# Mutating a nanobody against a bacterial cytochrome c

The starting design is a nanobody that sits against helices and neighboring loops of its target, a cytochrome c from the bacterial candidate phyla. All structures and effects described here are computed predictions, plausible but unverified by experiment.

Target sequence: MRGSGGRRAVTRRGAVAGRLLVLLVAALASDGAGADATAQSQIARGRALYVQYCFACHLPGSVGPELTREVLAGMGTARNLFNFIRTAMPQNAPGSLTDQEYWDILAHMLVEAGLLPAEMRPGPETADSIRLAP

Starting nanobody: QVQLQESGGGLVQAGGSLRLSCAASGNISSDYVMGWYRQAPGKERELVAGITSFGRTVYADSVKGRFTISRDNAKNTVYLQMNSLKPEDTAVYYCAVIDYLSRSSGGYETYWGQGTQVTVSS

Co-folded model of the target and the binder:
């Protein structure tokens, strides 16, 4: 009994359509994943900048105020917070960061304080619509 | 786990100098402040001086120009040089490591030394 499995090489011609469909599905999926990754990238950059430029002064008992939820919410909007930190901070070198670096720091601070969902990207286009109220 | 050993406190006349040191052992993250707090009787503990993992320094206004913080990274040791001491500097001085990578409330963890007394007589 010789069942060596003479496989008919029955190749289906649908493989080309299947490849195109897979490519289209991958392209559609990447838009959503890219937006989430971009917001997470902003928060991560903001954290690194916060540690480098902000953390030492804003510790409990340090020279600057603690950046509590209440303190940050008191700014009212992301625009107001951005305008303040861009012009006044770091106190030893006010305005020394780029506008994007200040937006990145702001994203980290607000997510850490629970005032911003982690998928939101604060920036010039969203600044006035991001309200910092409980 | 981070453990801190302070040294260098004591009694000194006003206008004198002291040098505190703090050696840290254990795993310290890449994102920290290392430095000194002080607490006088009846007062809250306050930051005196800190140095970040990036080498940036912070000083309380009351000590600016008189105190200098420095760090020896090879030894995980910070030093506080205290010059022109005043009776108002009398306190227990605590070494601290403040680690920002914590997920605790407020986003940091603080490790304290046991404290060293500094007494400045008038």
């Amino acid at each position: 009994m010789r069942g060596s499995g003479g496989r008919r090489a029955v190749t289906r011609r649908g493989a080309v359509a299947g490849r195109l469909l897979v490519l289209l599905v991958a392209a559609l999926a990447s838009d959503g994943a890219g937006a989430d990754a971009t917001a997470q990238s902003q928060i991560a950059r903001g954290r690194a900048l916060y540690v480098q430029y902000c953390f030492a002064c804003h510790l409990p008992g340090s020279v600057g105020p603690e950046l509590t939820r209440e303190v940050l919410a008191g700014m009212g909007t992301a625009r107001n917070l951005f305008n303040f930190i861009r012009t006044a901070m770091p106190q030893n070198a006010p305005g020394s960061l780029t506008d994007q670096e200040y937006w990145d720091i702001l994203a980290h601070m607000l997510v850490e304080a629970g005032l911003l969902p982690a998928e939101m990207r604060p920036g010039p286009e969203t600044a006035d619509s991001i309200r910092l109220a409980p | 786990q981070v453990q801190l050993q302070e040294s260098g406190g004591g009694l000194v006349q006003a206008g004198g100098s002291l040098r505190l040191s703090c050696a840290a052992s254990g795993n310290i993250s890449s994102d920290y402040v290392m430095g000194w707090y002080r607490q006088a009787p009846g007062k809250e503990r306050e930051l005196v001086a800190g140095i970040t993992s990036f080498g940036r320094t912070v000083y309380a206004d009351s000590v600016k120009g008189r105190f200098t913080i420095s760090r020896d990274n090879a030894k995980n040791t910070v030093y506080l040089q205290m010059n022109s001491l005043k009776p108002e500097d009398t306190a227990v001085y605590y070494c601290a490591v403040i680690d920002y990578l914590s997920r605790s409330s407020g986003g940091y963890e603080t490790y304290w030394g046991q404290g060293t007394q500094v007494t400045v007589s008038s």

Residues are numbered sequentially along each chain, not by an antibody scheme. In the binder's CDR3 loop, Tyr100 lies among target Arg47, Tyr50, Val51, Phe55 and His108, hydrogen bonding to that histidine and, through its own backbone, to the arginine. Binder Val33, Ile98 and Tyr108 also gather around target Phe55, while Asp31 in CDR1 forms a salt bridge with target Arg47.

In CDR2, Phe54 covers target Val51 and Gln52, Arg56 reaches target Gln52, Tyr53 and Asn92, and Val58 meets target Ala56 and Val63. Framework residues Tyr37 and Leu47 hydrogen bond to the target backbone at Pro60 and Gly61, respectively. This design is the first running best.

## Step 1

Does mutating Asp31 to Tyr, Val33 to Ile, Tyr100 to Leu and Tyr108 to Phe leave the target bound more firmly than the running best does?

Prediction: No, far less firmly, and the mutations are dropped.

The variant has no reliable placement on the target, so any explanation rests on the old contacts. Tyrosine at binder position 31 lacks the charge to pair with target Arg47, and leucine at 100 cannot hydrogen bond to target His108. Either loss could matter, but this step does not separate the mutations.

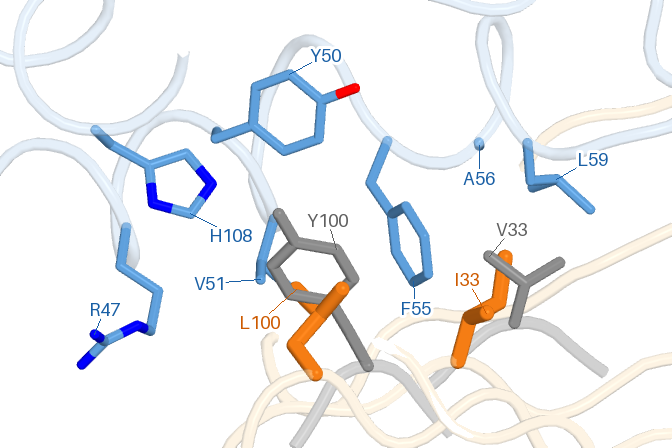
Tyr100 to Leu and Val33 to Ile, with old side chains in gray, new ones in orange, and target residues including Arg47, Phe55 and His108 in blue. The close-ups each come from a single predicted structure, whose polar contacts are dashed; the description keeps to bonds found in a majority of the models.

## Step 2

Does changing Phe54 to Leu, Arg56 to Gly, Val58 to Asn and Ser104 to Val render the binder less effective at binding the target?

Prediction: Yes, far less effective. The starting design stays.

The new contacts are too uncertain to read. Glycine removes the side chain that reached target Gln52, Tyr53 and Asn92, while asparagine puts a polar amide where valine met nonpolar target Ala56 and Val63. Together these changes may loosen CDR2.

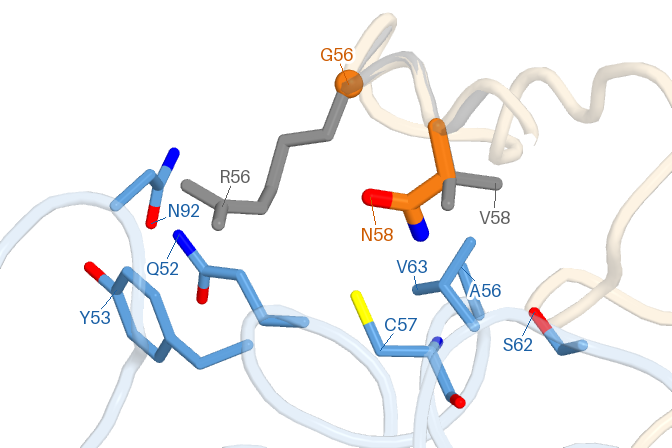
Val58 to Asn and Arg56 to Gly, laid onto the earlier design's pose beside target Gln52, Tyr53, Ala56, Val63 and Asn92.

## Step 3

Is binding lost with Ser53 to Leu?

Prediction: Yes, binding is expected to decline, and the running best is unchanged.

Neither side chain at this CDR2 position holds a steady contact with the target. Next door, however, binder Phe54 loses its contact with target Val51, suggesting that the bulkier leucine acts indirectly by shifting its neighbor.

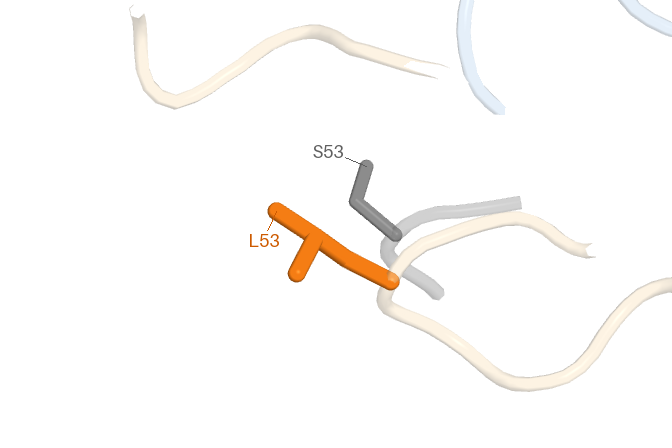
Ser53 to Leu, with no target residue close enough to be drawn.

## Step 4

Is the combination of Asp31 to Glu, Tyr100 to Arg, Leu101 to Met and Gly107 to Leu an upgrade over the running best for binding?

Prediction: No, it is modelled as a large downgrade and is set aside.

No dependable complex emerges. Binder Leu101 and Gly107 only graze the target in the running best, whereas Tyr100 is closely surrounded. Arginine there replaces a flat ring with a flexible, positively charged chain that target Arg47 may repel, although the other mutations could share the blame.

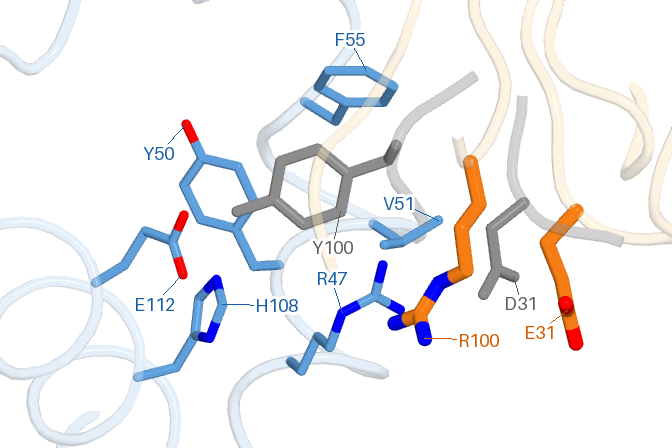
Tyr100 to Arg and Asp31 to Glu, laid onto the earlier design's pose near target Arg47, Val51, Phe55 and His108.

## Step 5

Does mutating Val33 to Tyr, Phe54 to His, Tyr59 to Leu and Tyr100 to Met disrupt the binder's association with the target?

Prediction: Yes, the computed association is severely disrupted. Nothing is carried forward.

Where this variant sits is uncertain. Methionine is hydrophobic but offers neither the ring nor the hydroxyl of binder Tyr100. A tyrosine at position 33 may also be too large for the space valine occupies against target Phe55, Ala56 and Leu59.

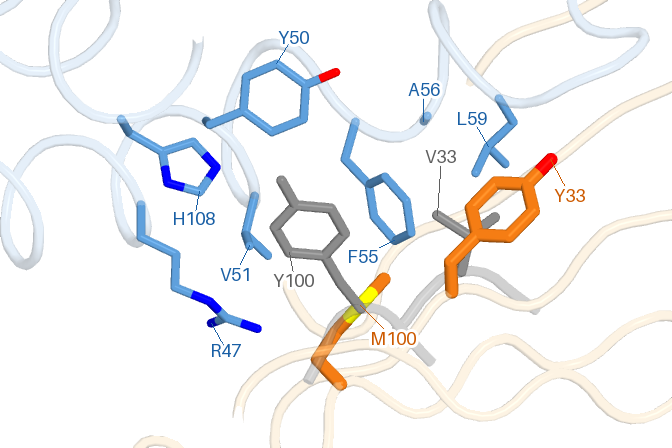
Tyr100 to Met and Val33 to Tyr, laid onto the earlier design's pose with target Tyr50, Phe55, Ala56, Leu59 and His108.

## Step 6

Should Tyr100 to Asp go into the affinity-maturation round?

Prediction: No; it is expected to undermine binding.

This mutation alone leaves the binder without a trustworthy placement. Aspartate might seem a good partner for target Arg47, but it is short and costly to bury against target Tyr50, Val51 and Phe55. With the leucine, arginine and methionine variants, this suggests that the site favors tyrosine's combination of a broad ring and a hydrogen-bonding tip.

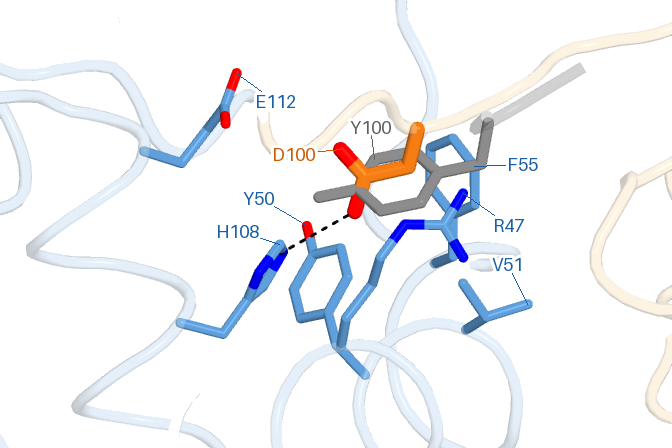
Tyr100 to Asp, with target Arg47, Tyr50, Val51, Phe55 and His108.

## Step 7

Is the target held more firmly than by the running best after changing Phe54 to Ile, Arg56 to Asn, Asp99 to Glu and Ser104 to Leu?

Prediction: Yes, more firmly. This variant becomes the running best.

Binder Ser104 had no steady contact, but Leu104 rests against target Tyr50 and Met109, a good match for a nonpolar side chain. In CDR2, Ile54 still touches target Gln52 and Asn56 keeps the hydrogen bond to its backbone, while binder Thr52 and Ser53 gain hydrogen bonds to the same glutamine. Binder Glu99 only brushes target Phe55.

Some contacts go, including the hydrogen bond from binder position 56 to target Asn92. The gains apparently outweigh the losses, though no single mutation can take the credit.

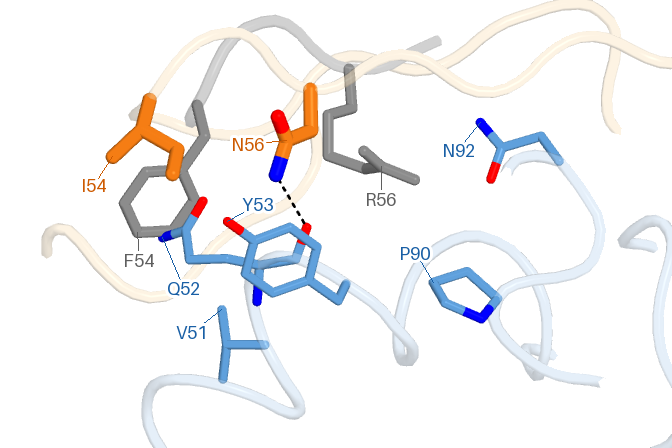
Arg56 to Asn and Phe54 to Ile, with target Val51, Gln52, Tyr53 and Asn92.

## Step 8

Does mutating Val58 to Ile, Ser102 to Val, Arg103 to Ser and Leu104 to Pro make the binder less effective?

Prediction: Yes, less effective, so the step 7 design stays.

Binder Ile58 meets target Ala56 and Cys57 just as valine does. The visible losses are in CDR3, where Pro104 gives up target Tyr50 and Met109, and positions 102 and 103 no longer skim target Glu112. Proline restricts the backbone and may reshape the loop, but its effect is not isolated.

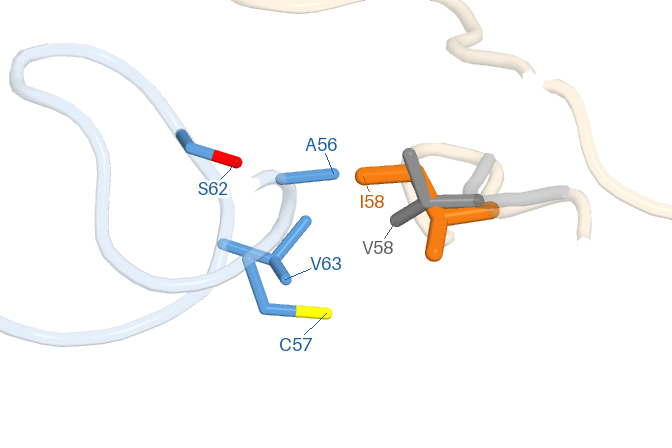
Val58 to Ile, with target Ala56, Cys57, Ser62 and Val63.

## Step 9

Is binding lost with Thr57 to Tyr?

Prediction: No, modelled binding is roughly preserved. Without a gain, the mutation is not kept.

Both side chains make only glancing contact with target Asn92, so the larger ring seems to find nothing to cover. The backbone hydrogen bond between binder Leu47 and target Gly61 disappears at no evident cost.

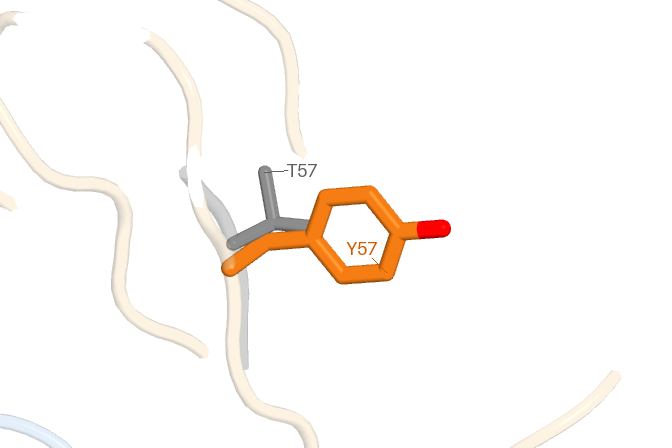
Thr57 to Tyr, with no target residue near enough to be shown.

## Step 10

Is Ser105 to Ile an upgrade over the running best for binding?

Prediction: No, it is a sideways move, and serine stays.

Binder Ser105 lightly touches target Glu66 and Thr68, and isoleucine does the same with target Leu67 and Thr68. The added nonpolar surface probably remains too exposed to help.

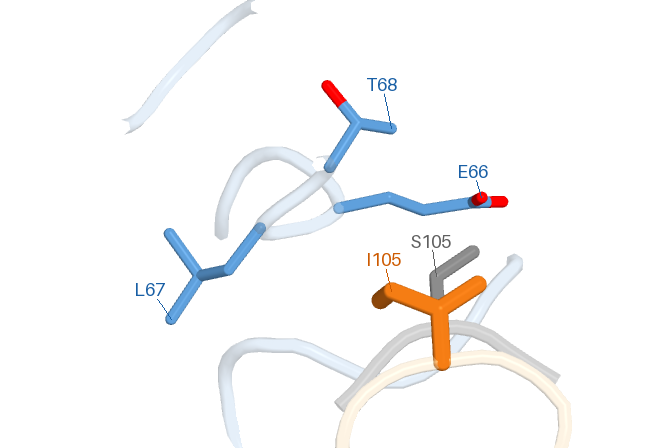
Ser105 to Ile, with target Glu66, Leu67 and Thr68.

## Step 11

Do Tyr59 to Arg and Ser102 to Tyr disrupt the binder's association with the target?

Prediction: No, the computed association is essentially unaffected. Neither is adopted.

Binder position 59 remains at the fringe of target Val63, while Tyr102 trades serine's faint contacts for a place against target Arg7. Binder Val58 and Leu104 gain contacts with target Val63 and Glu112, respectively, but binder Leu47 loses its bond to target Gly61. These shifts may be minor or may cancel.

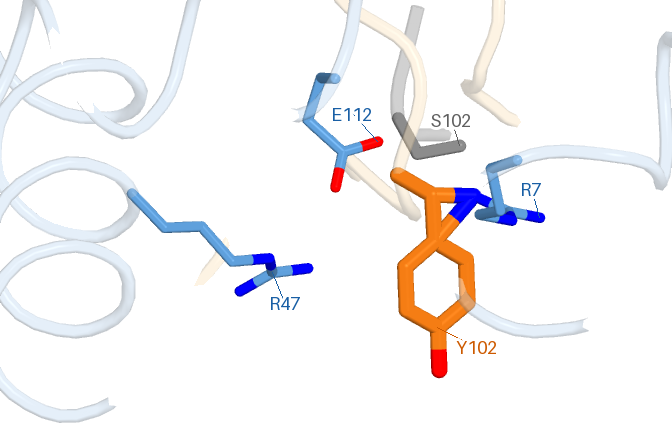
Ser102 to Tyr, with target Arg7, Arg47 and Glu112.

## Step 12

Should Leu104 to Val go into the affinity-maturation round?

Prediction: Optional; predicted binding is about the same. The running best keeps leucine.

The shorter valine no longer reaches target Tyr50 and Met109, while binder Arg103 settles against target Glu112. Either that compensates, or leucine's contacts matter less than they appear to. This cautions against explaining steps 7 and 8 by those contacts alone.

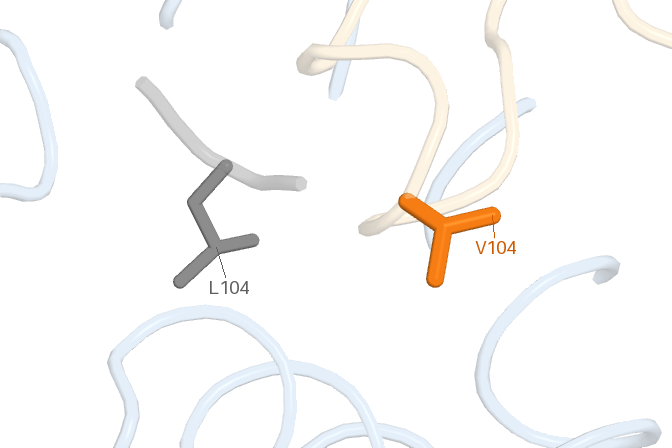
Leu104 to Val, with the old binder laid onto the new pose and no target residue close enough to be drawn.

## Step 13

Does Ser102 to Thr leave the target bound more firmly than the running best does?

Prediction: No, about as firmly, and it is not carried forward.

Threonine keeps the hydroxyl and adds a methyl group. Like serine, it only grazes target Arg47 and Glu112, consistent with a position at the edge of the interface.

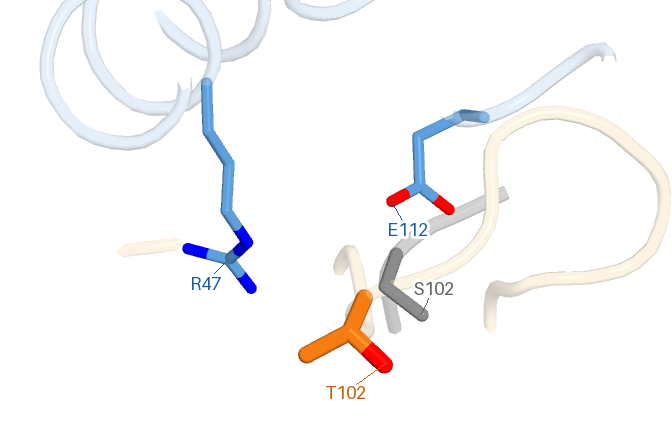
Ser102 to Thr, with target Arg47 and Glu112.

## Step 14

Do Ser53 to Leu and Ser102 to Gly render the binder less effective at binding the target?

Prediction: No, more effective. Both enter the running best.

Binder Leu53 gives up serine's hydrogen bond to target Gln52, and Leu47 loses its bond to target Gly61. In exchange, binder Ile54 gains contact with target Tyr53, and Val58 with target Val63. Binder Gly102 keeps serine's faint contacts and may let CDR3 bend more easily.

Ser53 to Leu was unfavorable alone in step 3, when its neighbor was Phe54. It may fit better beside Ile54, or the glycine may outweigh a continuing cost; the contacts do not settle which.

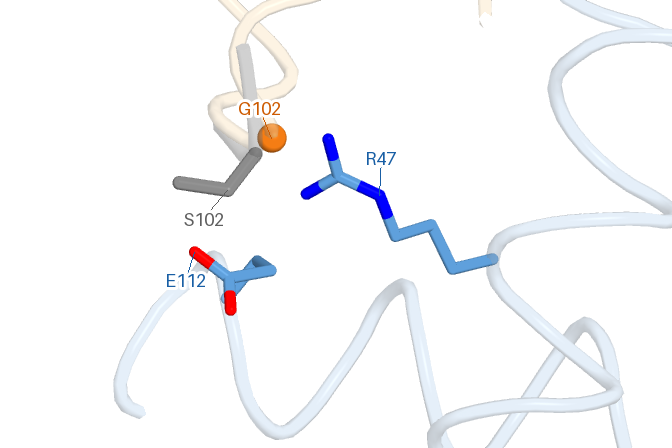
Ser102 to Gly, with target Arg47 and Glu112.

## Step 15

Is binding lost with binder Tyr108 to His?

Prediction: No, modelled binding is gained, and the mutation joins the running best.

The smaller ring lies against target Phe55, Leu59 and Pro60, as tyrosine did. The difference appears at binder Ser105, which exchanges a hydrogen bond to target Glu66 for bonds to the backbone of target His58 and Leu67, and nestles against that leucine. Histidine may leave CDR3 room to settle closer.

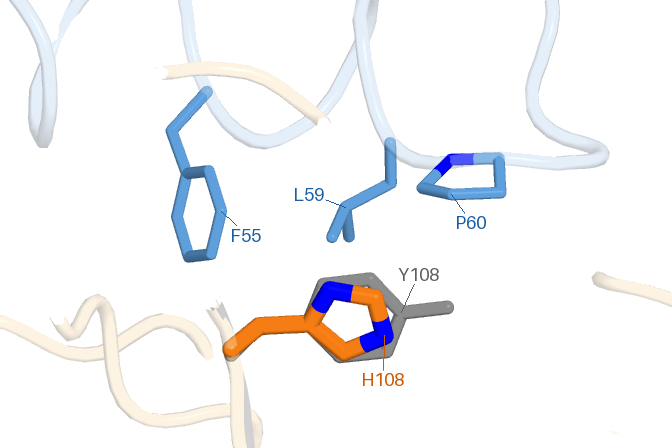
Binder Tyr108 to His, with target Phe55, Leu59 and Pro60.

## What this target wants from a binder

The overall best is the step 15 design, predicted to bind far better than the start, with a confidently modelled interface. It carries Ser53 to Leu, Phe54 to Ile, Arg56 to Asn, Asp99 to Glu, Ser102 to Gly, Ser104 to Leu and Tyr108 to His.

Final sequence: QVQLQESGGGLVQAGGSLRLSCAASGNISSDYVMGWYRQAPGKERELVAGITLIGNTVYADSVKGRFTISRDNAKNTVYLQMNSLKPEDTAVYYCAVIEYLGRLSGGHETYWGQGTQVTVSS

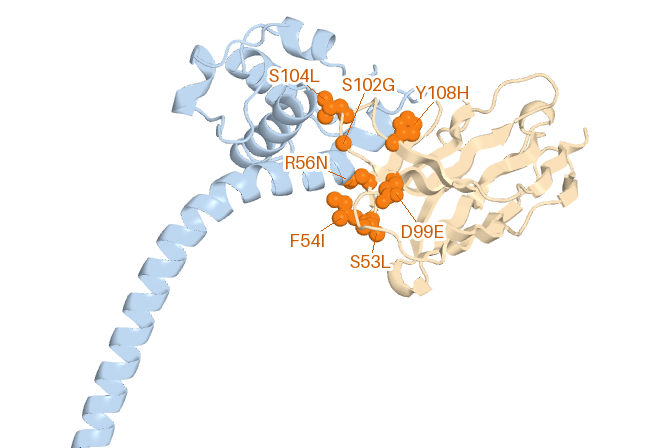
The whole final complex, with the target in pale blue, the binder in pale orange, and side chains that differ from the start as orange spheres.

The predictions favor tyrosine at binder position 100, set among target Arg47, Tyr50, Val51, Phe55 and His108. Around target Phe55, the favored design places nonpolar Val33 and Ile98 and a compact histidine ring at binder position 108. It also retains acidic Asp31 opposite target Arg47, though positions 31, 33 and 98 are never tested alone.

In CDR2, the predictions favor small polar Thr52 and Asn56 hydrogen bonding to target Gln52, with aliphatic Ile54 and Val58 covering the nearby surface. In CDR3, Ser105 bonds to the target backbone and Leu104 covers target Tyr50 and Met109, although valine does about as well when tried.

The predictions argue most clearly against replacing Tyr100. From combined mutations, they more tentatively discourage a bulky residue at binder position 33, glycine at 56, a polar residue at 58 and proline at 104. Simply enlarging the side chains at 57, 102 or 105 brings no predicted gain.